The binder covers a mostly helical surface on a bacterial HTH arsR-type domain-containing protein. Leucines and a tryptophan give this surface a long nonpolar stretch, interspersed with arginines and acidic residues.

Target: MLNHMVEHDSHSLDTIFHALGDTTRRQMLGELAVGERTVGELAEPFAMSLAAASKHIKVLEAAGLIRRDVRGRTHVCSLDPAPLMSAHQWLGIYRRFWTDRLDTLEALLRNPPPLPAESPSPAKKENDDDRHADR

Starting binder: DKELEEAIEELILYVFLSVIMLIYGGISSEEFKYDKKEAKKIKVLIDLLKKEIKNTKDPKLKREMKELAYYFKIYYKLLKKRS

Co-folded model of the target and the binder:
């Protein structure tokens, strides 16, 4: 049932994650998590023009992550948590592997000896394929 | 650097969303419980991120490491308050 009065349920996870893939947009959402902001207030902490900030805000709005309320000549943005809940639920499958993800990050940060191109997976357990992939 | 960047970006999204859910919704779930062993691991990771930030020349990667360290810190601060 498509209803123009309730369109936020139609946003895809791809659109939501694209919007979340930028540091500036994540920081804008962080500001909105603790209170609504005007477009000018969202732009102020960043070294960018109001036009550039508006582009980020439109991406967030198109993903359904914020709502815009027009109060006279002022545009006030607020967080819409519904798409964030959907994204978080999808990422919840990663909670099962949370310890592994933390361990992987730790290993990378301790700077294990890197090898050219691909680190040789030391435990290519049954490396019978090496004859054919030997390059 | 690509493997590190991918690992950081995956964790950024998960931890960021977890922080927002803890702040905005006050929503509690079983997965948002404070775990002392996990908190120690996260503290180690924050220290390692700070060290690697000093050694990183790529501005994008440096910014992402700072962002992840910040989200880790806030995430566990919020979890500890709720425990």

The binder has 83 residues. Its first helix supplies most of the interface, meeting target L20, L84, H88 and W98. The second follows target L102 to R110, and the third reaches target T23 and R26. All structures here are modeled, and every binding effect is predicted rather than measured. Each trial makes replacements in the reference, the best binder so far.

Trial 1 is K41→P + L49→R + L68→K. Binder K41 forms salt bridges with target D103 and E106, while the two leucines respectively meet target L109 and graze L105. Per the model, the set probably lowers affinity greatly. The pose shifts, those bridges vanish, R49 leaves the target and K68 lies near target R26. A helix-breaking proline and charges in place of leucines are plausible causes.

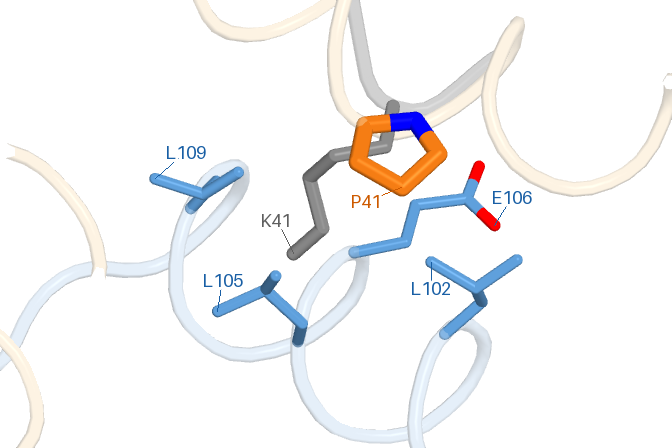
K41→P near target L102 and E106, the old binder overlaid on the new pose, with the old side chain gray, the new orange and target residues blue. The close-ups each come from a single predicted structure, whose polar contacts are dashed; the discussion ignores those that don't recur across predictions.

Trial 2 is Y14→N + Y24→K + V44→K. In the first helix, Y14 rests on target L91 and W98, and Y24 on target L79 and P81; binder V44 skims target E106 and R110. If these replacements were made, predicted binding would probably be about the same. N14 keeps only target W98, K24 hydrogen-bonds to the target A33 backbone, and K44 pairs with target E106 but approaches R110. Gains and losses may cancel, and the reference stands.

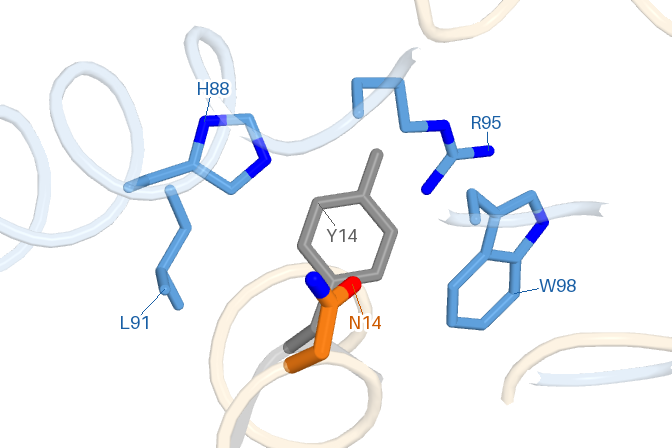
Y14→N beside target L91 and W98.

Trial 3 is E31→S + L48→I + Y71→I. Binder L48 lies against target L109 and R110, while the other two make only glancing contact. The set appears to have no effect on modeled binding and is not kept. I48 retains both partners and adds target E106; S31 and I71 have no stable contact, but presumably had little to lose.

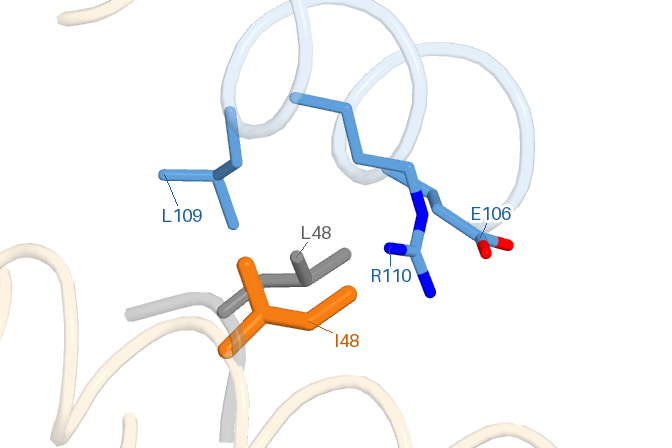
L48→I beside target E106, L109 and R110.

Trial 4 is S18→T + I42→S + L68→Y. The old residues respectively hydrogen-bond to target H88, cover L102 and graze L105. The model indicates a probable large drop in affinity. T18 preserves the bond and Y68 meets target L105, but S42 lets go of target L102. Losing this nonpolar contact may matter, as may crowding by the larger side chains.

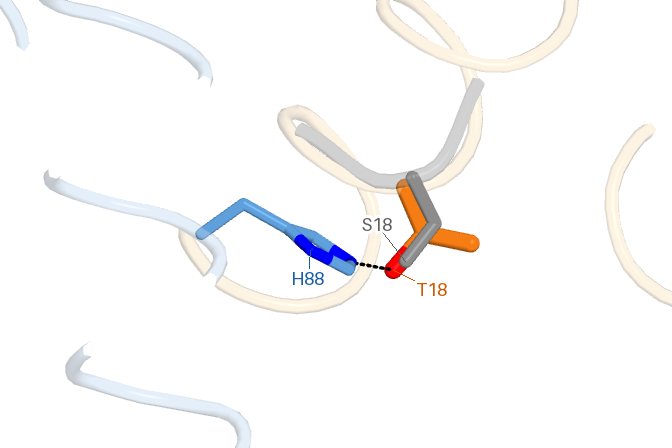
S18→T beside target H88.

Trial 5 is Y14→R + E31→Q + L68→P, changing the ring on target L91 and W98 and two marginal contacts. If it were made, predicted binding would probably be severely compromised. R14 keeps both partners and bonds to the target L91 backbone, but sits near target R95. Charge repulsion there, or distortion of the binder's third helix by proline, could explain the loss.

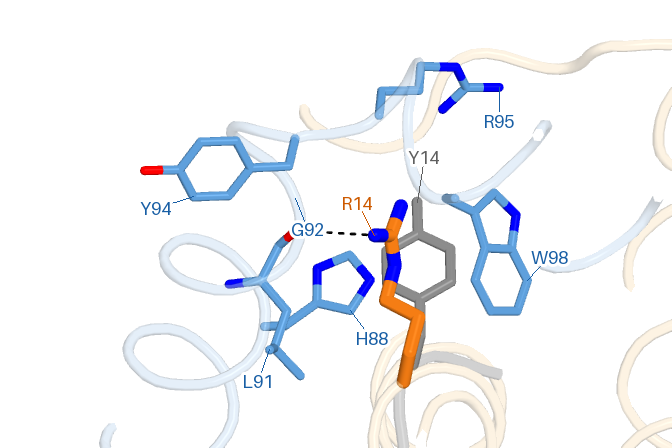
Y14→R among target L91, R95 and W98.

Trial 6 is Y24→K + D35→Y + V44→K. Binder Y24 touches target L79 and P81; in the second helix, D35 has no lasting partner and V44 hardly reaches the target. The set appears to improve modeled binding and becomes the reference. K24 lies along target A33 and L79, Y35 hydrogen-bonds to target H88, and K44 pairs with target E106. Binder Y34 also engages target R95 and T99. Both lysines were present in trial 2, so the difference probably lies in gaining Y35, retaining Y14, or both.

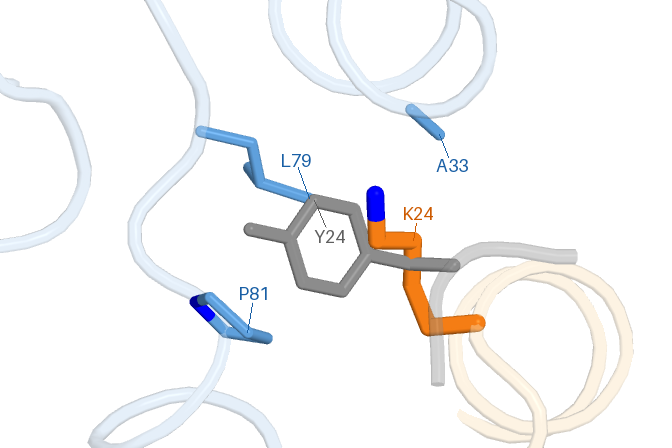
Y24→K beside target A33, L79 and P81.

Trial 7 is L13→I + Y14→N + S18→P, all in the first helix. Binder L13 meets target F17 and L20, Y14 covers target L91 and W98, and S18 bonds to target H88. Per the model, affinity probably falls sharply. I13 keeps its partners, but N14 loses target L91 and P18 loses the hydrogen bond. Proline, lacking a backbone NH, may also disturb this central helix.

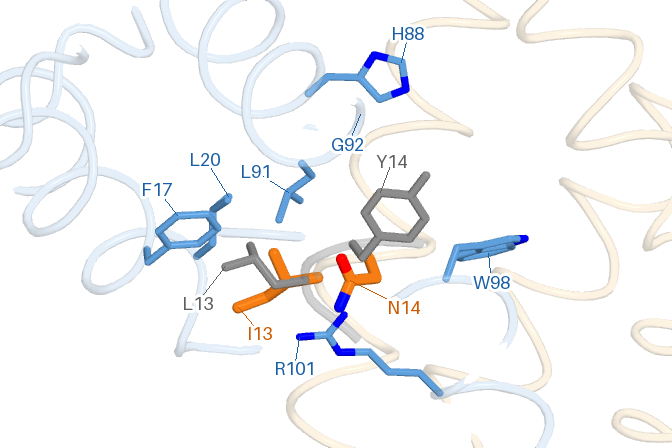
L13→I + Y14→N near target F17, L20, L91 and W98.

Trial 8 is I8→V + E10→A + F72→M. Binder I8 brushes target L105, E10 pairs with target R101, and F72 presses on target L102 and L105. With these replacements, predicted binding would probably be compromised. A10 touches target W98 but cannot form a salt bridge, and M72 scarcely reaches the leucines. Either the missing charge or the missing ring could be responsible.

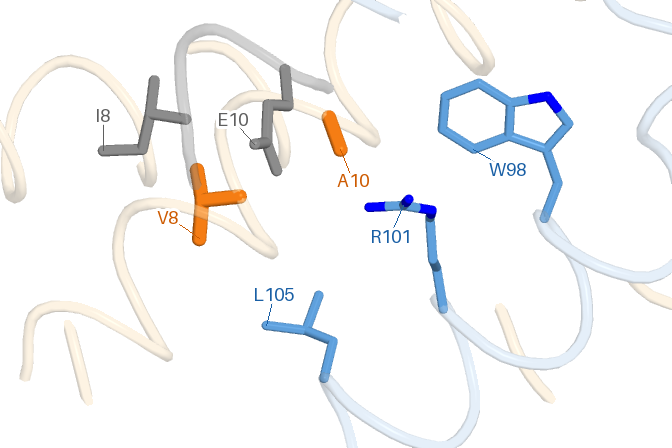
I8→V + E10→A near target W98, R101 and L105.

Trial 9 is M21→I + E31→L + L48→F. Binder M21 nestles among target L84, M85 and H88, E31 now pairs with target R95, and L48 meets target L109 and R110. The set appears to impair modeled binding severely. F48 keeps its partners, but I21 loses target L84 and L31 forfeits the salt bridge. Branched isoleucine may lack the reach of methionine, though its share is not isolated.

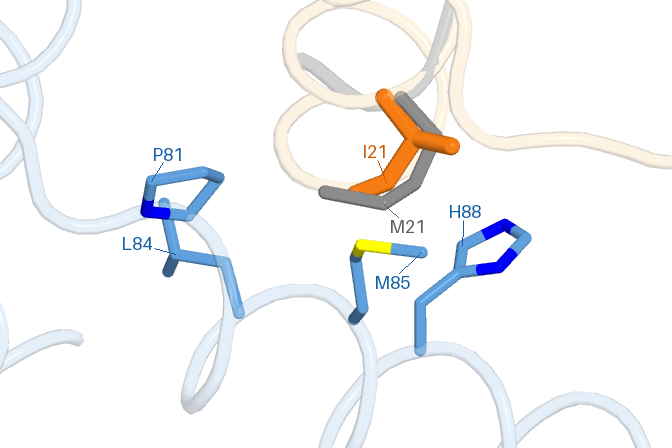
M21→I beside target L84, M85 and H88.

Trial 10 is A7→I + G26→L + E52→R. Binder A7 grazes target L105 and L108, loop residue G26 has no regular partner, and E52 rests on target L109. Per the model, the set probably boosts affinity, and it becomes the reference. I7 fits against target R101, T104 and L105, L26 covers target P81 and M85, and R52 hydrogen-bonds to the backbone of target L108 and L109. The aliphatic side chains likely bury more surface, while arginine suits the free carbonyls at a helix end. Any of the three may contribute.

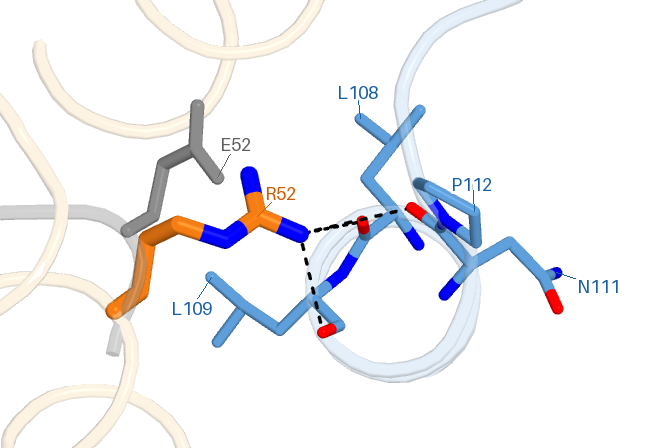
E52→R beside target L108 and L109.

Trial 11 is Y14→N + E31→D + S83→Q. Binder Y14 lies on target L91 and W98, E31 pairs with target R95, and terminal S83 is off the interface. If these changes were made, predicted binding would probably suffer. N14 and D31 keep the same partners, so their contacts do not explain the decline, although binder Y34 loses its bond to the target T99 backbone.

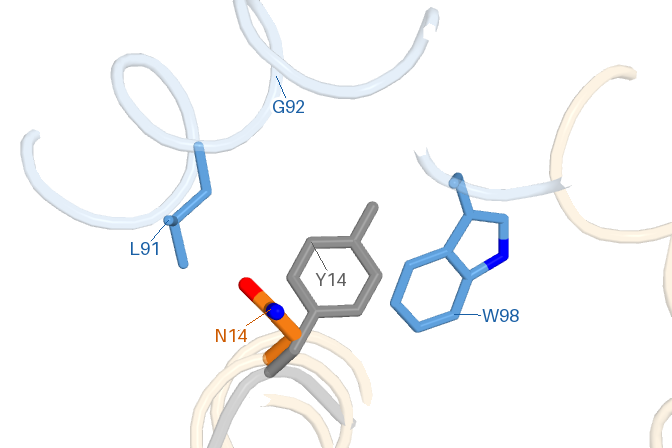
Y14→N near target L91, G92 and W98.

Trial 12 is L13→I + Y14→N + E31→D, repeating two of those replacements and altering the leucine on target F17, L20 and L91. It appears to impair modeled binding. I13 loses target L91, D31 disengages, and binder Y34 no longer bonds to target T99. The shared shortening of binder positions 14 and 31 is a likely cause, though N14 was tolerated in the setting of trial 2.

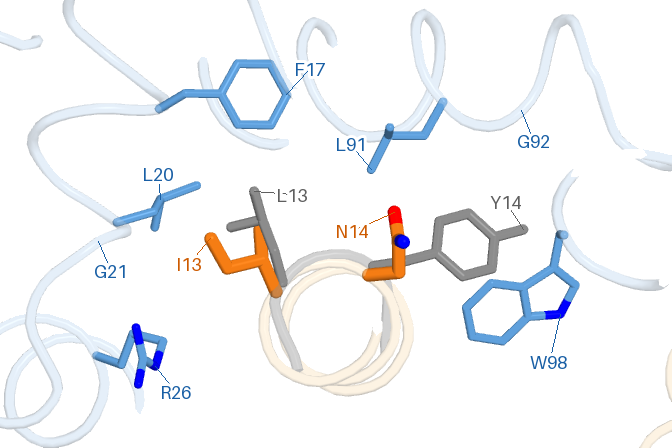
L13→I + Y14→N among target F17, L20, L91 and W98.

Trial 13 is E3→Y + F16→R + L26→I. Binder E3 touches target L108, F16 lies across target R26 and L29, and L26 covers target P81 and M85. The model points to a probable steep loss of affinity. Y3 adds target T104, but I26 loses target P81, and R16 gives up target L29 while remaining beside target R26. Putting like charges together where a ring lay is plausibly costly.

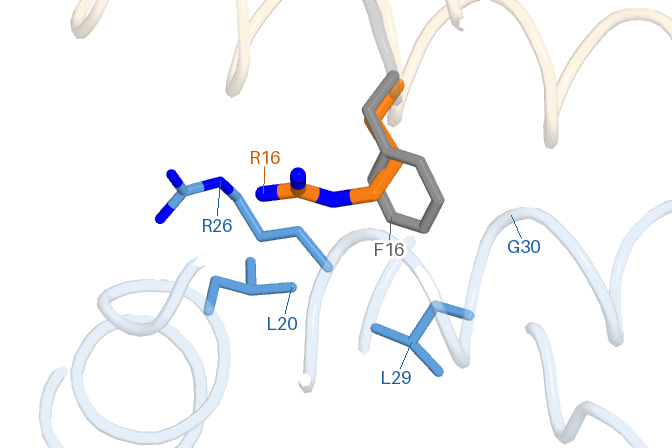
F16→R beside target R26 and L29.

Trial 14 is I20→A + R52→G + E67→R. Binder I20 skims the surface around target A33, R52 bonds to the target backbone, and E67 bonds to target T23 and pairs with R26. Were this set made, predicted binding would probably be badly compromised. G52 and R67 keep none of those polar links, and the first helix loses contacts too. The lost anchoring at two separate sites probably contributes.

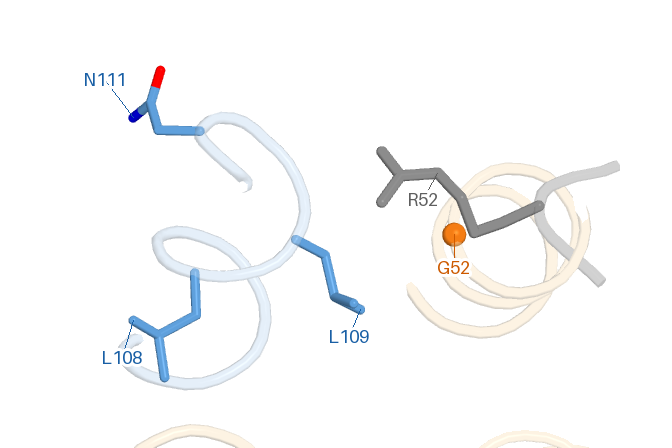
R52→G near target L108, L109 and N111.

Trial 15 is I7→M + L11→M + L48→I. Binder I7 and L11 share target R101 and L105, while L48 meets target L109 and R110. The set appears to leave modeled binding unchanged, and the reference stays. All three keep their partners, and M7 adds target L108, though binder Y34 loses its bonds to target T99. These sites seem to accept similarly sized nonpolar side chains.

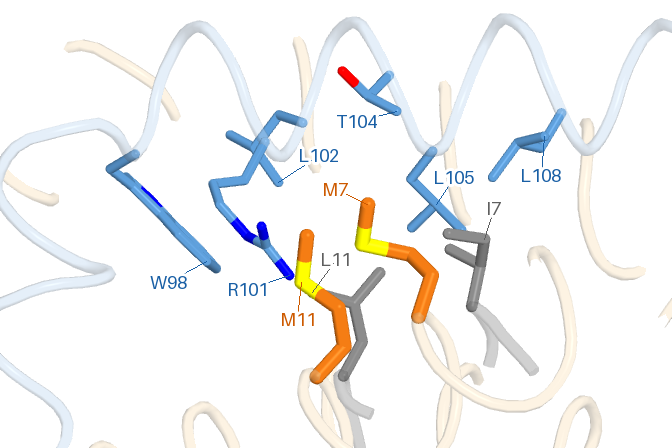
I7→M + L11→M near target W98, R101, L105 and L108.

Trial 16 is D1→W + E10→G + Y34→F. Binder D1 grazes target P113, E10 engages target W98 and R101, and Y34 rests on target R95 while bonding to T99. Per the model, the set probably lowers affinity. W1 settles on target P113, but G10 loses the salt bridge and F34, without a hydroxyl, loses the hydrogen bonds. These losses, and perhaps glycine's flexibility within a helix, seem to outweigh the added contact.

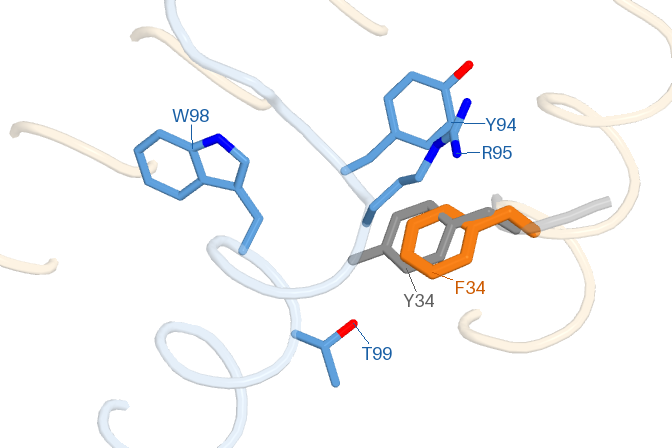
Y34→F beside target R95 and T99.

The best design is that of trial 10, carrying A7→I + Y24→K + G26→L + D35→Y + V44→K + E52→R. It is predicted to bind far better than the starting binder, with a confidently modeled interface.

Final binder: DKELEEIIEELILYVFLSVIMLIKGLISSEEFKYYKKEAKKIKKLIDLLKKRIKNTKDPKLKREMKELAYYFKIYYKLLKKRS

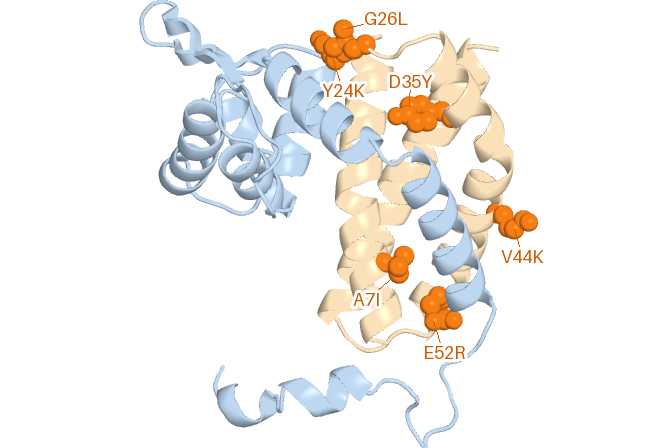
The final complex, with the target pale blue, the binder pale orange and side chains that differ from the start as orange spheres.

The predictions favor a largely nonpolar first helix: medium-sized hydrophobic side chains at binder positions 7 and 11 against target L105, leucines at 13 and 17 against target L20, aromatic rings at 14 and 16, and methionine at 21 reaching target L84. Binder L26, I42, L45, L49 and F72 extend this face.

Around it, they favor acidic residues at binder positions 10, 31 and 67, facing target R101, R95 and R26, and lysines at 41 and 44, facing target E106. Binder tyrosines 34 and 35 supply hydrogen bonds to target T99 and H88, and arginine at 52 bonds to the target backbone.

They disfavor prolines within the binder's helices, positive charges beside target R26 or R95, and shortened side chains that give up salt bridges or nonpolar cover. Because the replacements come in groups, each single-residue preference remains an inference.